Interviewer: The target is the toxin CcdB from Alphaproteobacteria: MARFDVHRDRDGSLLLDVQTDSLPYLAIRLMVPLFAIEVAPHPLIATLNPVFQFAGGEVAMMTQYAGAVPQKVLGPVLGSLAAEACAIGRALDMLITGI

The starting antibody Fv, numbered sequentially along its heavy (H:) and light (L:) chains, is: VH: EVKLHQSGAELVNPGASVKISCKAPGYTKKNSVIEWVKQRPGHGLEWIGEIIALINLTNYNEKFKDKATFTADTSSNTAYMQLSSLTSDDSAVYYCAKDWFDYWGQGTTVTVSS VL: DIELTQSPSSMYASLGERVTITCKASQDISNYLNWFQQKPGKSPKTLIYHADSLADGVPSRFSGSGSGQDYSLIISSLEFEDMGIYYCLQDYKLPLTFGGGTKLELK

Designer: All structures and binding outcomes here are computer predictions, not measurements.

Interviewer: If we swap in L:L94D, does the binder hold the target any differently?

Designer: Yes, it is predicted to hold less well. L:Leu94 in CDR-L3 packs against target Pro76 and Leu78, while the aspartate variant has no reliable pose. A charge probably suits that nonpolar patch poorly.

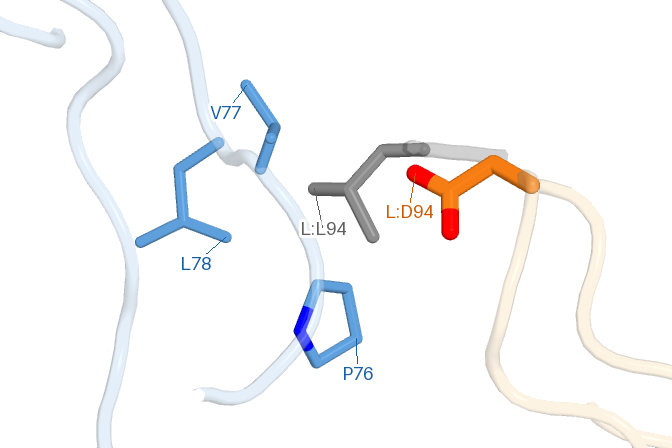
L:L94D near target Pro76, Val77 and Leu78, with the old side chain gray, the new one orange and target residues blue. Each close-up shows one of several predicted models, with close polar atoms joined by dashes; some don't hold up in repeat predictions, and the text doesn't count them.

Interviewer: Is the L:Y32K variant a stronger binder?

Designer: Yes, it is predicted to be stronger, and becomes the baseline. L:Tyr32 in CDR-L1 rests against target Met1 and Leu74 and hydrogen-bonds to the Gln71 backbone. Lysine gives up that packing but bonds to the backbone of Gln71, Lys72 and Leu74. Its amine plausibly suits carbonyl oxygens exposed at the end of this short helix.

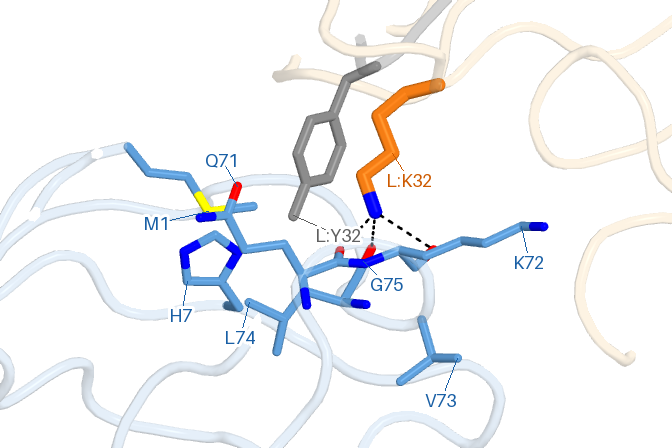
L:Y32K beside target Met1 and Gln71 through Gly75.

Interviewer: Does H:I52L+L:K32L reduce affinity?

Designer: Yes, predicted affinity falls sharply, and the pose becomes uncertain. Leucine cannot make the side-chain hydrogen bonds of L:Lys32, a likely cause, but replacing H:Ile52, which sits against target Gly12, may also contribute.

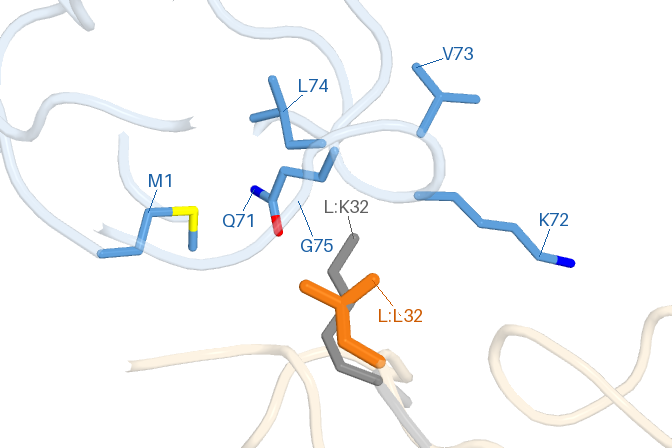
L:K32L beside target Met1 and Gln71 through Gly75.

Interviewer: Is H:L54R likely to gain or lose affinity?

Designer: It is predicted to gain, and becomes the baseline. H:Leu54 in CDR-H2 has no consistent target contact, whereas the longer, polar arginine hydrogen-bonds to target Ser13. H:Ile52 also picks up packing against target Arg8, and either contact could help.

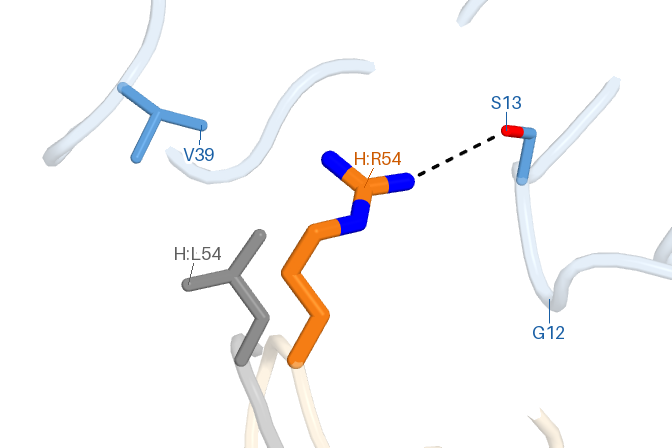
H:L54R near target Gly12, Ser13 and Val39.

Interviewer: Should H:I55L+L:Y92L bind worse than the baseline?

Designer: Yes, the prediction is worse. H:Leu55 keeps isoleucine's contacts with target Leu14 and Ala36. L:Leu92 keeps the backbone pairing with target Val77 but loses tyrosine's hydrogen bond to the Met1 backbone. The bonds from H:Arg54 to target Ser13 and L:Lys32 to target Lys72 also disappear. Neither substitution can be blamed alone.

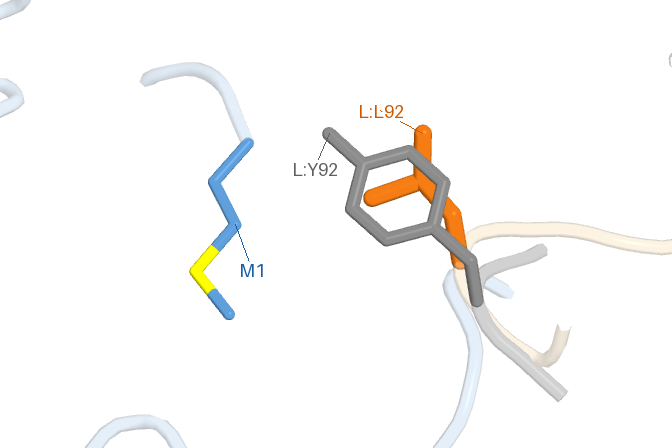
L:Y92L beside target Met1.

Interviewer: With L:K93R, does the binder's hold change?

Designer: Not really, in the model. Both side chains lie against target Val77, and arginine adds a salt bridge to target Asp5. That extra contact brings no clear benefit, so L:Lys93 stays.

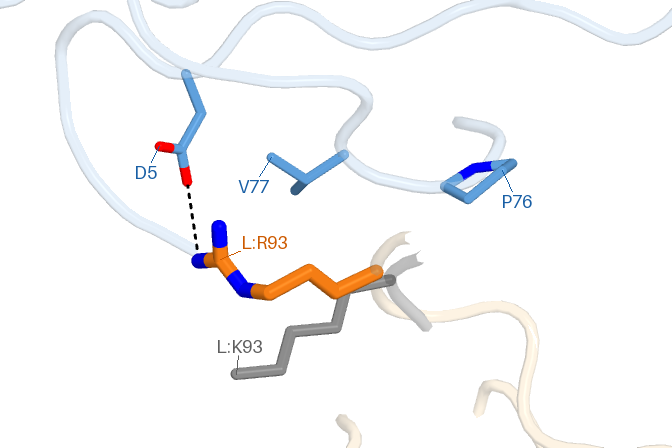
L:K93R near target Asp5, Pro76 and Val77.

Interviewer: Does L:K32Q make a stronger binder?

Designer: No, it is predicted to be much weaker. Glutamine only grazes target Met1 and Leu74 through Pro76, losing lysine's bonds to the backbone. L:Leu94 also loses a backbone bond with target Val77. Polarity alone seems insufficient here, so lysine's reach and charge probably matter.

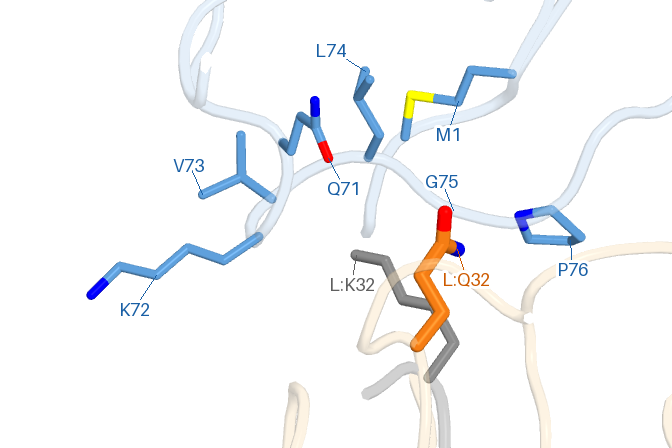
L:K32Q beside target Met1 and Gln71 through Pro76.

Interviewer: Does H:S32Y+H:I55V lower affinity?

Designer: No, predicted affinity seems steady, and the baseline stands. H:Tyr32 in CDR-H1, like the serine, only brushes target Asp11. The smaller H:Val55 keeps target Ala36 but loses Leu14, suggesting that contact may be dispensable.

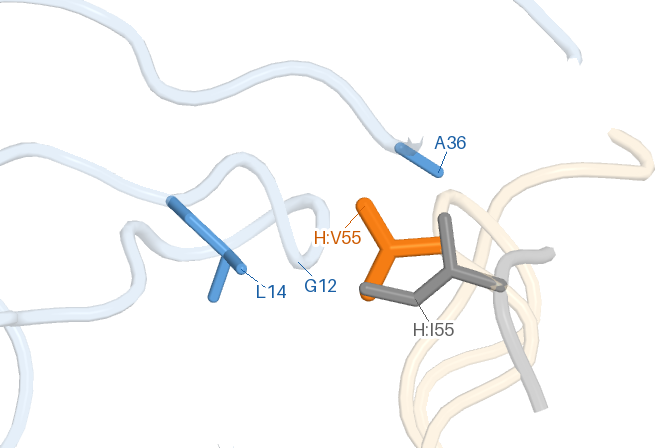
H:I55V near target Gly12, Leu14 and Ala36.

Interviewer: Would you expect H:L57T to gain or lose affinity?

Designer: I expect a loss. H:Leu57 in CDR-H2 packs against target Ala55, which threonine hardly reaches. This loop of the target seems to favor the longer nonpolar side chain.

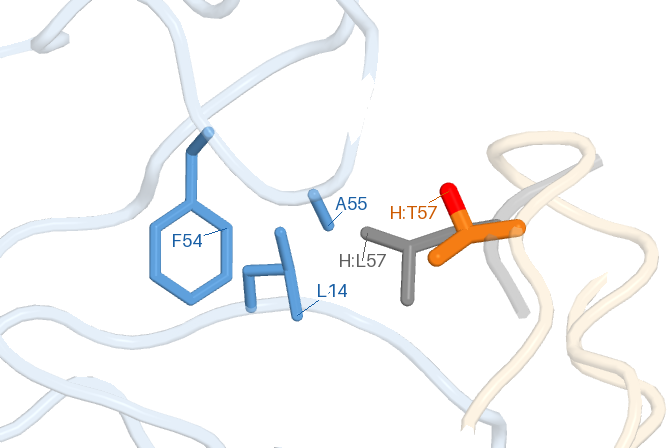
H:L57T near target Leu14, Phe54 and Ala55.

Interviewer: In deciding what to keep, should we expect H:S32N+L:L94W to bind worse than the baseline?

Designer: Yes, it is predicted to bind worse. H:Asn32 stays marginal to target Asp11, and L:Trp94 retains leucine's contacts with target Pro76, Val77 and Leu78. The contacts don't explain the decline. Tryptophan may be too bulky, but the pair leaves that open.

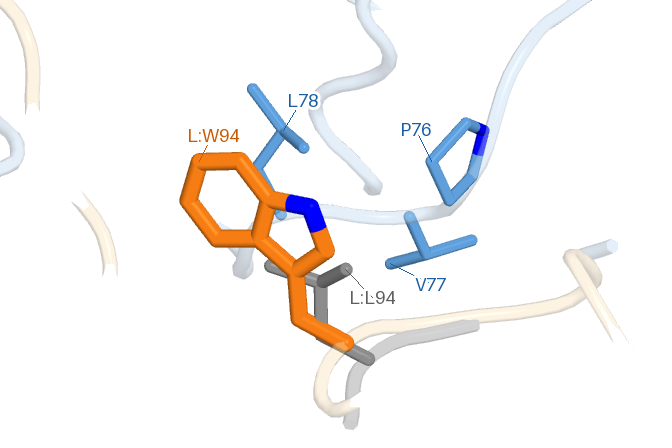
L:L94W against target Pro76, Val77 and Leu78.

Interviewer: If we swap in L:K93L+L:L94I, is the hold any different?

Designer: Not really; the modelled hold is about the same, so the pair is set aside. L:Leu93 still lies against target Val77. L:Ile94 preserves both the packing against target Pro76 and Leu78 and the backbone bond with Val77.

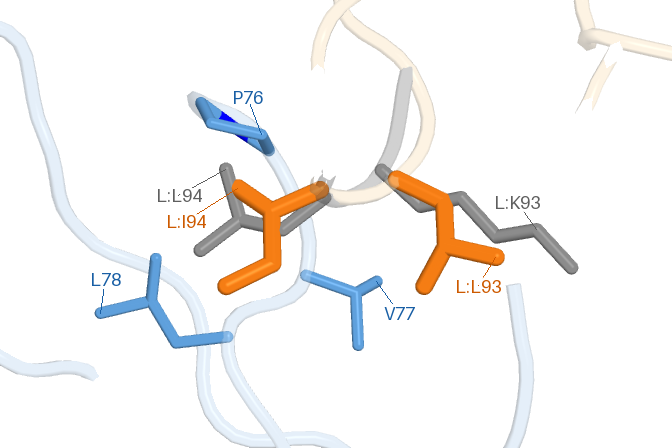
L:K93L+L:L94I against target Pro76, Val77 and Leu78.

Interviewer: Is L:L94I alone a stronger binder?

Designer: Yes, it is predicted to be stronger, and becomes the baseline. The contacts are unchanged and offer no explanation, though isoleucine's branching may favor the extended backbone that pairs with target Val77. Comparison with the previous variant suggests L:K93L cancels this gain.

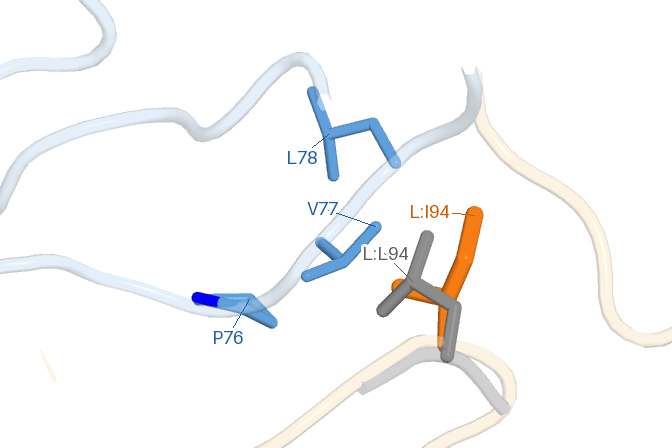
L:L94I against target Pro76, Val77 and Leu78.

Interviewer: Does H:E50K reduce affinity?

Designer: Yes, predicted affinity drops steeply, leaving no dependable pose. H:Glu50 in CDR-H2 packs against target Arg8 and forms a salt bridge with it. Lysine puts a positive charge there, probably turning attraction into repulsion.

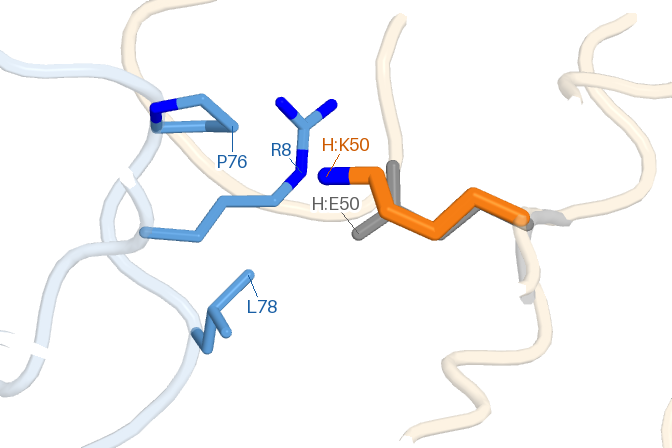
H:E50K laid onto the earlier design's pose, near target Arg8, Pro76 and Leu78.

Interviewer: Is H:I55T+H:W100P likely to gain or lose affinity?

Designer: It is predicted to gain, and becomes the baseline. H:Thr55 keeps target Ala36 and releases Leu14. In CDR-H3, H:Pro100 keeps target Arg10 but gives up tryptophan's contacts with Leu74 and Gly75.

Elsewhere, H:Ser32 now packs against target Asp11, H:Leu57 reaches target Gly57, and H:Thr58 forms a backbone bond with target Ala55. The links from H:Lys29 to target Asp11, H:Arg54 to target Ser13 and L:Ile94 to target Pro76 are lost. Smaller side chains may let the binder settle differently, but I can't credit either substitution separately.

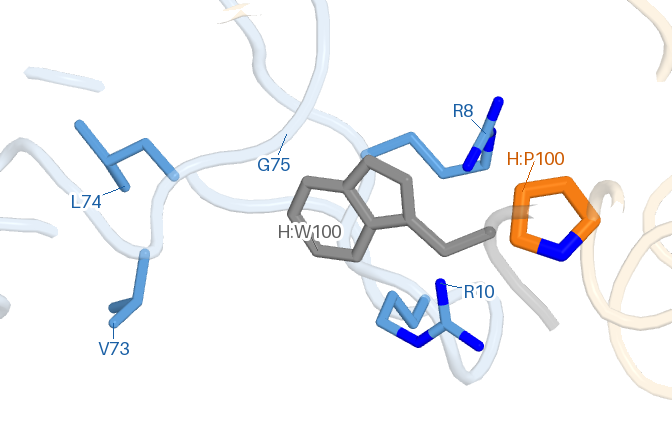
H:W100P near target Arg8, Arg10 and Val73 through Gly75.

Interviewer: Should H:S32R bind worse than the baseline?

Designer: No, the prediction is about the same. Serine sits against target Asp11, while arginine barely meets it and forms no salt bridge despite the opposite charge. H:Ser32 stays.

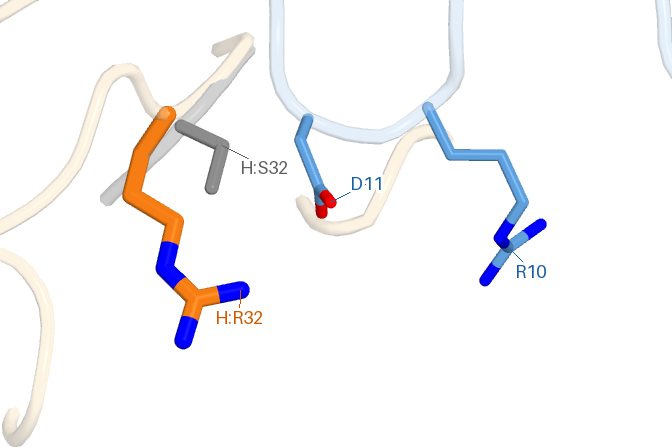
H:S32R near target Arg10 and Asp11.

Interviewer: With L:Y92F, does the binder hold on differently?

Designer: Not really, by prediction, so L:Tyr92 stays. Phenylalanine keeps the backbone pairing with target Val77 but, lacking the hydroxyl, loses the bond to Met1. L:His50 gains a bond to the target Lys72 backbone, which may compensate.

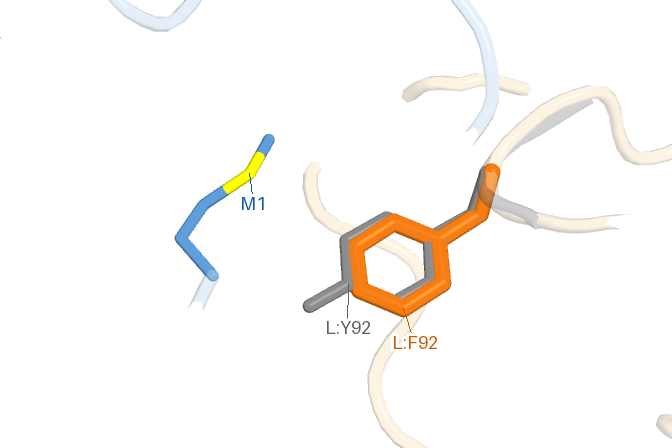
L:Y92F beside target Met1.

Interviewer: Which design comes out best overall?

Designer: The one carrying H:L54R+H:I55T+H:W100P+L:Y32K+L:L94I. It has a confidently modelled interface and is predicted to bind far better than the start: VH: EVKLHQSGAELVNPGASVKISCKAPGYTKKNSVIEWVKQRPGHGLEWIGEIIARTNLTNYNEKFKDKATFTADTSSNTAYMQLSSLTSDDSAVYYCAKDPFDYWGQGTTVTVSS VL: DIELTQSPSSMYASLGERVTITCKASQDISNKLNWFQQKPGKSPKTLIYHADSLADGVPSRFSGSGSGQDYSLIISSLEFEDMGIYYCLQDYKIPLTFGGGTKLELK

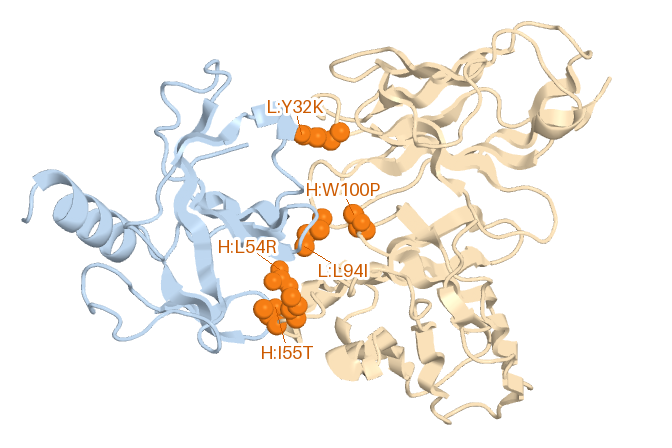
The final complex, with the target pale blue, the binder pale orange and side chains that differ from the start as orange spheres.

Interviewer: What does this target want from a binder?

Designer: The predictions favor acidic partners for its arginines: H:Glu35 and H:Glu50 at target Arg8, and H:Asp102 at target Arg10, though only H:Glu50 is tested. They favor L:Lys32 donating hydrogen bonds to the target backbone at Lys72 and Leu74.

Along target Pro76 to Leu78, they favor backbone pairing from CDR-L3, with a medium-sized nonpolar residue at L:94, preferably isoleucine. Tyrosine or phenylalanine serves at L:92, and lysine or arginine at L:93.

In the heavy chain, they favor leucine at H:57 against target Ala55, and H:Thr55 together with H:Pro100. Arginine is favored at H:54, although its bond to target Ser13 does not persist, and H:32 appears fairly tolerant.

They argue against lysine at H:50, glutamine at L:32, aspartate at L:94 and threonine at H:57. An extra contact alone is no assurance of better predicted binding.